The target is phosphoribosylpyrophosphate synthetase from the Bacteroidota/Chlorobiota group, possibly just one domain of it.

Target sequence: MYTDLAEAVEELKMKGYNNLFEPDDDAFYCSKLDLREEVPNMKIVETWQFDQGTDPGDESTIYALETKDGVKGYIIISFGTHIDPRKASLIDRLLSRQQ

Starting nanobody, numbered sequentially along the chain: QVQLQESGGGLVQPGGSLRLSCAASGRTDNIDGSSWFRQAPGKEREFVAVALTLTGMTFYADSVQGRFTVSRDDAKNTVYLQMNSLKPEDTAVYYCAILQRGPGGRKQEYWGQGTQVTVSS

Here is the predicted structure of the unmutated complex.
């Protein structure tokens, strides 16, 4: 079990989830690979939530992601003053599909 | 096109409450999420709350967590922001915004005109 975001990111990278994804409209984009994956081609394989409690903007969720072609990565959604509704809407779509 | 109409702003004393409304009309399909933002004088616009359409998840800025509640009435295409325990630092113009999916999966932001909330004794 991870105790904070930094530990979670490091552990996921050790498991091969080392590609950072960001939102690109209704898709996930990894600049390292110049790879764009639409929601149907992506799945969430791990989810970790961290509540820092005392610092503004420390609340975060990390999602371990895997594409249909086996590309492993992650996306981080920070809350508070750093929330990105575009990231949140993408995860909303993934979660609704995995019901 | 979608149109957003905000209401419910006003003057309130510290510790008081207000309920903001944002009614969507026109093309209201494919809304991914409904958000509230605010902008105080001399500051950049900041996120307040979001209600996601598919899972119903909600998220809040740290500064309002536990005091504000975002909710939706899908039958009325309306999103609400219940603001409790208001503080002078909550004084701002509050904006409603939506993310709507368009052709080709492009997402567009649409914004209301804003409603003033003033918390002062």
């Amino acid at each position: 079990m991870y105790t904070d975001l930094a530990e979670a990111v490091e552990e996921l990278k050790m498991k091969g989830y080392n590609n950072l994804f960001e939102p690109d409209d209704d898709a996930f984009y990894c600049s390292k690979l110049d790879l764009r994956e639409e929601v149907p081609n992506m799945k969430i394989v791990e989810t970790w939530q961290f509540d820092q409690g005392t610092d503004p903007g420390d609340e975060s969720t990390i999602y371990a992601l895997e594409t249909k072609d086996g590309v492993k990565g992650y996306i981080i959604i920070s809350f508070g003053t750093h929330i990105d509704p575009r990231k949140a809407s993408l995860i909303d779509r993934l979660l609704s599909r995995q019901q | 096109q979608v149109q957003l109409q905000e209401s419910g702003g006003g003057l309130v004393q510290p510790g008081g409450s207000l309920r903001l409304s944002c009614a969507a009309s026109g093309r209201t399909d494919n809304i991914d999420g409904s958000s509230w933002f605010r902008q105080a004088p001399g500051k950049e616009r900041e996120f307040v709350a979001v209600a996601l359409t598919l899972t119903g998840m909600t998220f809040y800025a740290d500064s309002v967590q536990g005091r504000f509640t975002v909710s939706r009435d899908d039958a009325k295409n309306t999103v609400y922001l219940q603001m409790n325990s208001l503080k002078p630092e909550d004084t701002a113009v509050y904006y409603c915004a939506i993310l709507q999916r368009g052709p080709g999966g492009r997402k567009q932001e649409y914004w209301g005109q804003g409603t003033q909330v003033t918390v002062s004794s």

All structures and binding effects here are computed, so measurements in the lab could tell a different story.

## Round 1: L99H + E109T

Both changes are in the binder's CDR3. L99 lies against the target's R86, and E109 forms a salt bridge with that same arginine.

Predicted affinity falls sharply. The variant cannot be placed reliably on the target, so there are no new contacts to inspect. Removing a hydrophobic neighbor and a charge partner together may leave R86 poorly accommodated, but the two effects cannot be separated. The starting design remains the parent sequence.

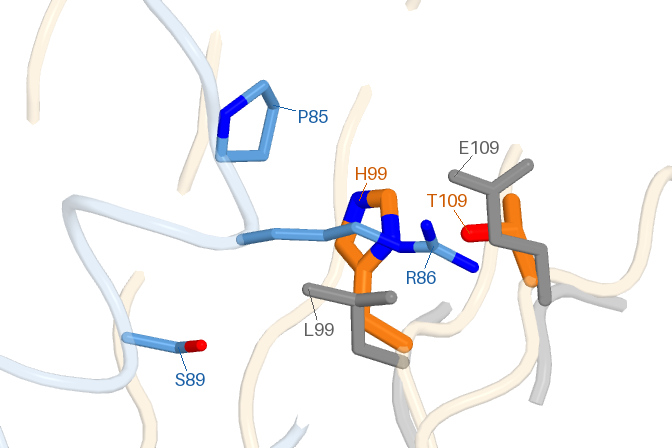
L99H + E109T beside the target's P85, R86 and S89, with old side chains in gray, new ones in orange and target residues in blue. Here and below, any dashes link polar atoms that lie close in one sampled model; a bond that most other predictions lack is treated as absent in the text.

## Round 2: K107Q

K107, also in CDR3, touches the target's loop residues D25 and D26 and hydrogen bonds to its helical S89.

The change is predicted to be beneficial and enters the parent sequence. Q107 keeps the bond to S89 and adds a backbone hydrogen bond to the target's R86. Elsewhere, the binder's M57 picks up contact with the target's D92, and the binder's D62 rests against the target's G57. Lysine looks a natural partner for aspartates, but it made no salt bridge here, and a neutral amide may sit more comfortably near the positive R86.

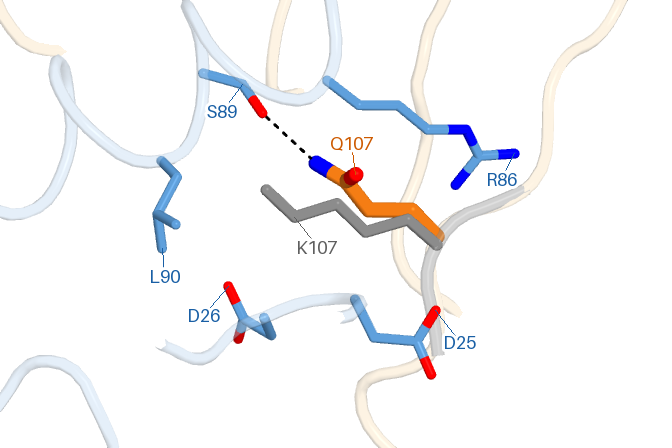
K107Q with the target's D25, D26, R86, S89 and L90.

## Round 3: L52R

L52 in CDR2 rests on the target helix at A88, S89 and D92.

The variant underperforms badly in silico, and no dependable binding mode emerges. Arginine could in principle pair with D92, but leucine is probably filling a snug space over the small A88, where a long, charged side chain would be hard to bury.

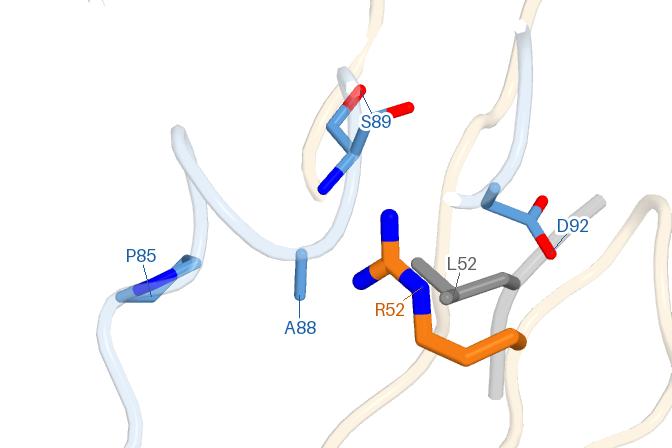
L52R with the target's P85, A88, S89 and D92.

## Round 4: G33P + F59W

G33 in CDR1 has no consistent contact with the target, while F59 in CDR2 leans on the target's loop residue F79.

Predicted affinity rises substantially, and both changes join K107Q in the parent sequence. The binder settles into a shifted pose, with P33 against the target's P85 and W59 still on F79. The binder's D32 now makes a backbone hydrogen bond to the target's S89 and touches its D92, despite their matching charges. The binder's M57 loses its packing against D92 and L95.

Proline may stiffen CDR1 while adding a nonpolar contact, and tryptophan offers F79 a broader ring. Either or both could account for the gain.

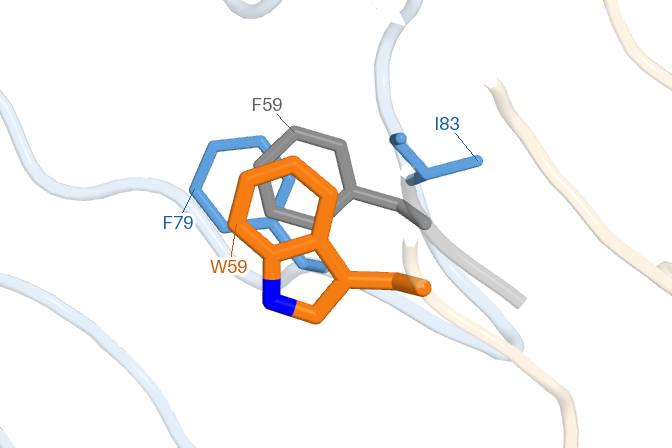
F59W with the target's F79 and I83.

## Round 5: M57R

In the new pose, M57 in CDR2 only grazes the target's L95.

This change is predicted to be neutral and is not kept. R57 brushes the target's Y63 and L95, while the binder's Q107 loses contact with the target's D26. Position 57 seems to be at the rim of the interface, where a flexible side chain can carry a charge at little cost.

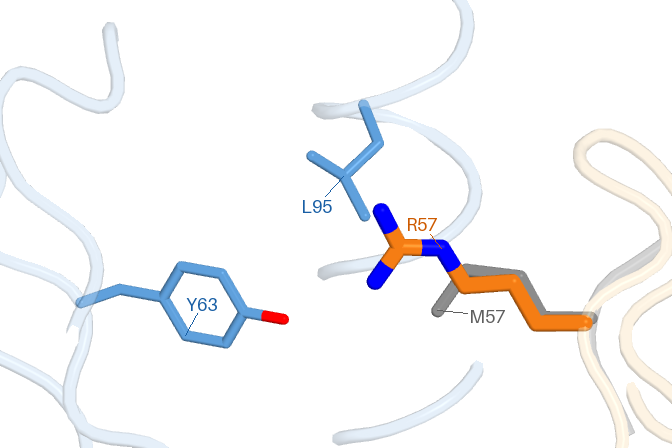
M57R with the target's Y63 and L95.

## Round 6: R101Y

R101 in CDR3 contacts the target's D26 and R93, which puts it close to both an opposite and a like charge.

The predicted effect is strongly negative, with no trustworthy placement of the binder. Relieving repulsion from R93 might sound helpful, but arginine's reach and its attraction to the acidic loop around D26 may matter more. A rigid tyrosine ring could also simply fit poorly.

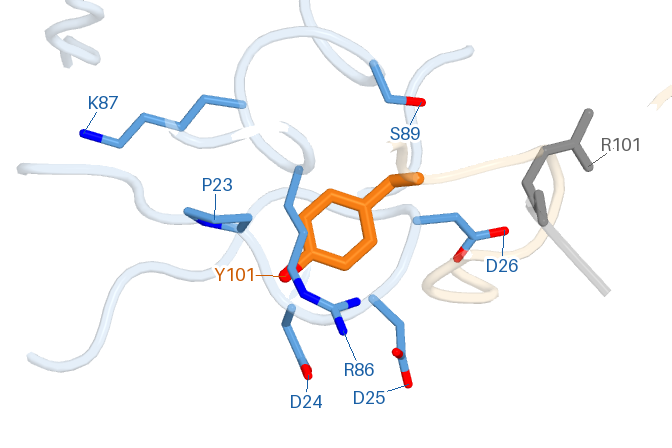
R101Y, overlaid on the parent's pose, with the target's P23, D24, D25, D26, R86, K87 and S89.

## Round 7: G105S + R106L

These CDR3 neighbors face the target's acidic loop. G105 shares a backbone-to-backbone hydrogen bond with D26, and R106 lightly touches D25.

Predicted affinity drops a long way. S105 hydrogen bonds to D26, but the link between backbones is gone, and L106 makes no lasting contact. The binder's R101 loses the target's D26, and its Q107 loses both packing and a backbone hydrogen bond with the target's D25. Glycine may permit a turn that serine disfavors, or the positive charge at 106 may help hold the loops together.

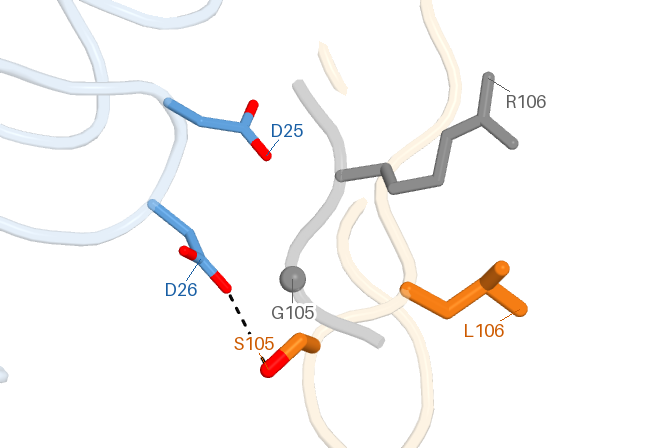
G105S + R106L with the target's D25 and D26.

## Round 8: T55G

T55 in CDR2 hydrogen bonds to the target's D92 through both backbone and side chain, and it lies against L95 and S96.

The change is predicted to be highly deleterious, leaving the binding mode unresolved. Threonine has a hydroxyl for the carboxylate and a methyl for nonpolar packing. Glycine offers neither and probably loosens the loop as well.

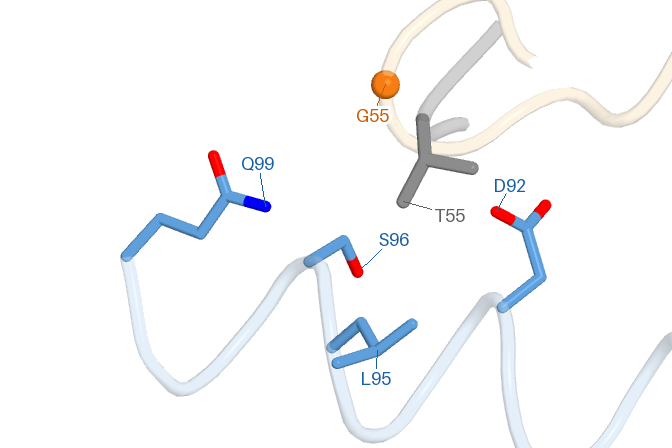
T55G, overlaid on the parent's pose, with the target's D92, L95, S96 and Q99.

## Round 9: E109T

E109 in CDR3 now just skims the target's P85. Its original salt bridge to R86 is absent from the current parent sequence.

Predicted affinity is essentially unchanged, and E109 stays. T109 has no persistent target contact, so there was probably little to lose. This does not settle which change mattered in round 1, because E109 had a different role in that pose.

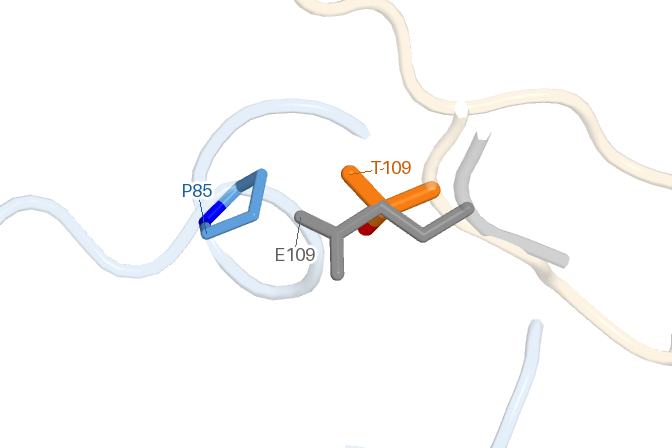
E109T with the target's P85.

## Round 10: D32E

D32 in CDR1 makes a backbone hydrogen bond to the target's S89 and sits against the similarly charged D92.

In silico, the variant underperforms by a wide margin. E32 bonds to S89 through its side chain, but the backbone bond and the D92 contact disappear, and the binder's R101 loses the target's D26. Since the charge is the same, the extra methylene is the likely problem, perhaps displacing a closely fitted stretch of backbone.

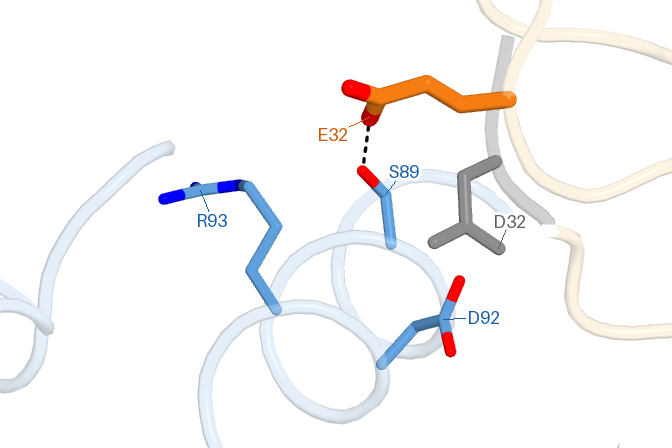
D32E with the target's S89, D92 and R93.

## Round 11: P33A + L99Y

P33 in CDR1 and L99 in CDR3 both contact the target's P85, and L99 also reaches R86.

The pair has a large negative predicted effect. A33 has no stable contact, and Y99 keeps P85 but loses R86. The binder's D32 now rests on the target's S89, having lost its backbone hydrogen bond there and its contact with D92. Shrinking one residue while enlarging the other probably spoils the fit around P85, though neither change can be singled out.

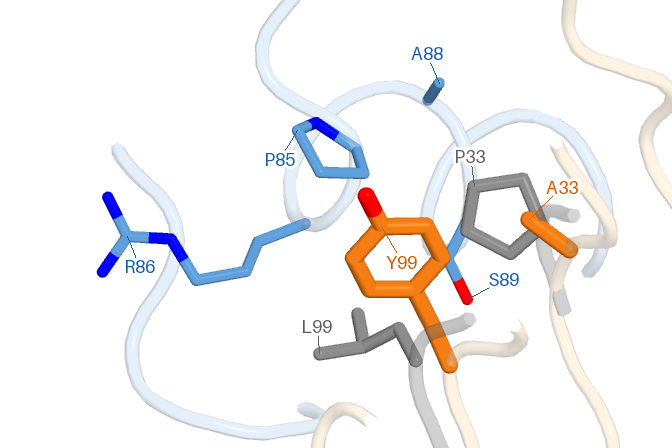
P33A + L99Y with the target's P85, R86, A88 and S89.

## Round 12: R106L + E109Y

Both CDR3 residues make only glancing contacts, R106 with the target's D25 and E109 with its P85.

Predicted affinity falls steeply, and the variant finds no convincing pose. Such light contacts do not explain this. R106L also appeared in round 7, which makes it a suspect, but it is not tested alone in either round, and tyrosine at 109 may be disruptive where threonine was tolerated.

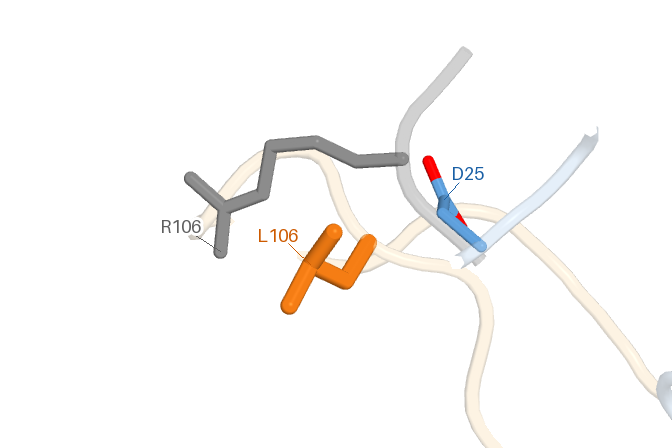
R106L with the target's D25.

## Round 13: T53Y

T53 in CDR2 hydrogen bonds to the target's D92 through its backbone.

The variant performs about as well as the parent sequence in silico and is not carried forward. Y53 makes the same backbone bond and adds nothing new. The side chain presumably points away from the target, leaving room for a much larger group.

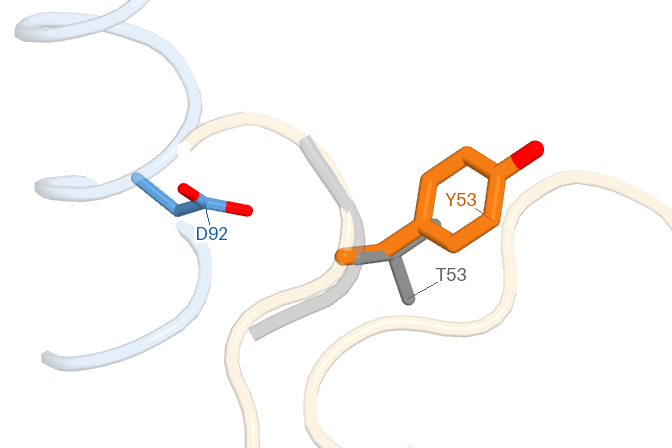
T53Y with the target's D92.

## Round 14: L54F

The next CDR2 residue, L54, also makes a backbone hydrogen bond to the target's D92, and it nestles against D92, R93 and S96.

This substitution is predicted to be very deleterious, and the complex can no longer be modelled with confidence. Both residues are hydrophobic, so shape is the likelier cause. A flat, bulky ring may not fit where the branched leucine does, and could push CDR2 away from D92.

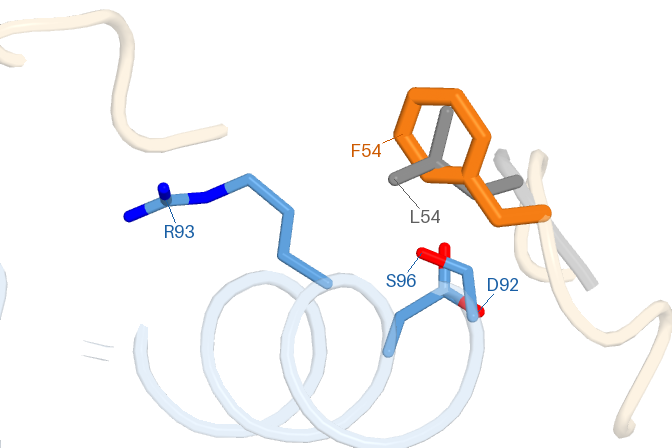
L54F with the target's D92, R93 and S96.

## Round 15: L99V

L99 in CDR3 spans the target's P85 and R86.

The predicted effect is negative, though milder than the large drops seen so far. V99 retains P85 but loses R86. The binder's P33 gains contact with the target's S89, while its Q107 loses the hydrogen bond to S89 and the contact with D26. Valine is probably too short to span the site. The larger tyrosine also missed R86 in round 11, suggesting that leucine's shape matters as well as its size.

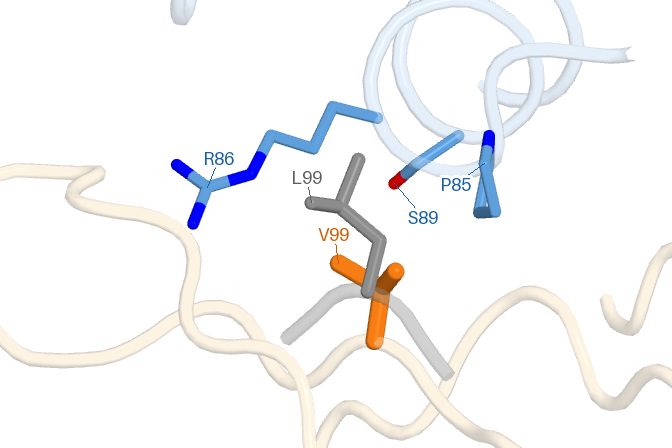
L99V with the target's P85, R86 and S89.

## Round 16: D32F

D32 in CDR1 is bonded through its backbone to the target's S89, with its negative charge next to that of D92.

Predicted affinity declines dramatically. F32 makes only faint contact with S89. In the binder's CDR3, G105 loses its backbone bond to the target's D26, and Q107 loses its bond to S89. Any relief from repulsion appears to be outweighed. Together with D32E, this suggests that the position favors a short side chain, whether the larger alternative is charged or not.

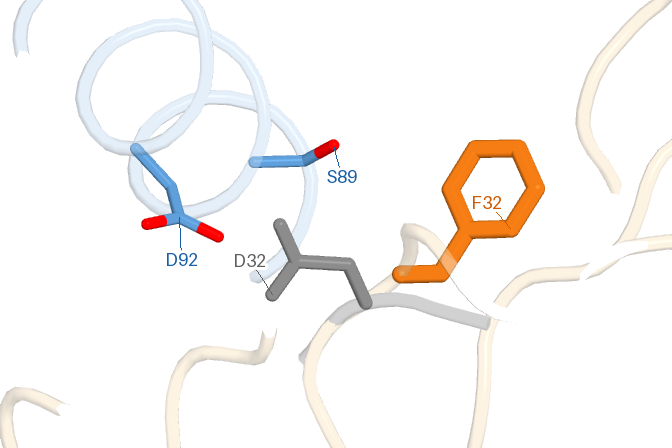
D32F with the target's S89 and D92.

## Round 17: P33Y + L52N

P33 in CDR1 sits on the target's P85, and L52 in CDR2 covers its A88 and D92.

The variant greatly underperforms in silico and yields no reliable pose. Tyrosine may crowd P85 and forfeit proline's rigidity, while asparagine puts a polar group on a spot that also took arginine poorly. Either could be responsible.

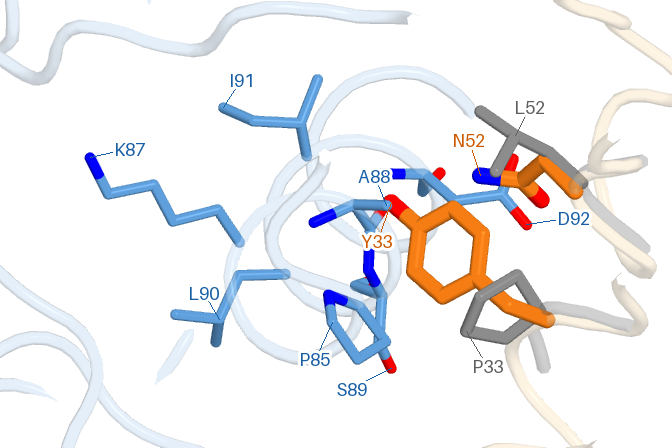
P33Y + L52N, overlaid on the parent's pose, with the target's P85, K87, A88, S89, L90, I91 and D92.

## What the predictions favor

The best design overall is the one from round 4, carrying G33P + F59W + K107Q. Its predicted affinity is far above that of the starting nanobody, although the modelled interface is only moderately confident.

Final sequence: QVQLQESGGGLVQPGGSLRLSCAASGRTDNIDPSSWFRQAPGKEREFVAVALTLTGMTWYADSVQGRFTVSRDDAKNTVYLQMNSLKPEDTAVYYCAILQRGPGGRQQEYWGQGTQVTVSS

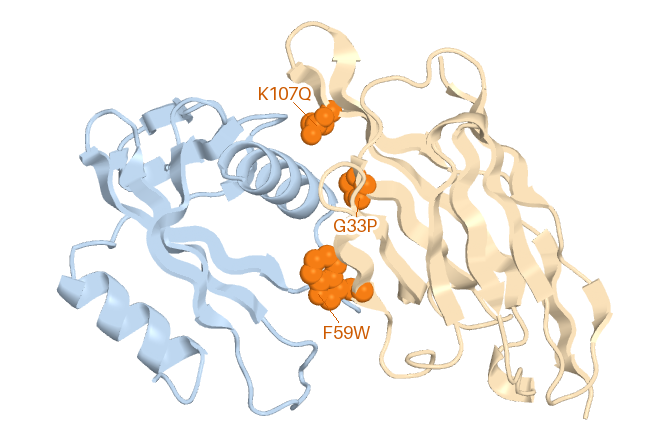
The final complex, with the target in pale blue, the binder in pale orange and side chains that differ from the start as orange spheres.

The modelled interface centers on the target helix from P85 to S96. Its D92 takes backbone hydrogen bonds from binder positions 53 to 55 and a side-chain bond from T55. Here the predictions favor keeping that threonine and the leucines at 52 and 54. Near the start of the helix, they favor leucine at binder position 99 to span P85 and R86, a short aspartate at 32 and a neutral glutamine at 107, the last two bonding to the target's S89.

On one flank, the target's acidic D25 and D26 meet the binder's R101, G105 and Q107, and the predictions favor leaving this loop intact, including R106 as a precaution. On the other, the target's F79 to I83 stretch meets the binder's hydrophobic F47, V50 and W59. Proline at 33 and tryptophan at 59 are favored as a pair, with their separate contributions unknown.

Binder positions 53, 57 and 109 each tolerate a substitution without predicted gain. The things to avoid are extra bulk at 32 or 54, a long charged residue at 52, a shorter one at 55 or 99, and an aromatic in place of R101. Nearby like charges are not reason enough to replace a residue, since at both 32 and 101 the predictions favor the charged side chain already there.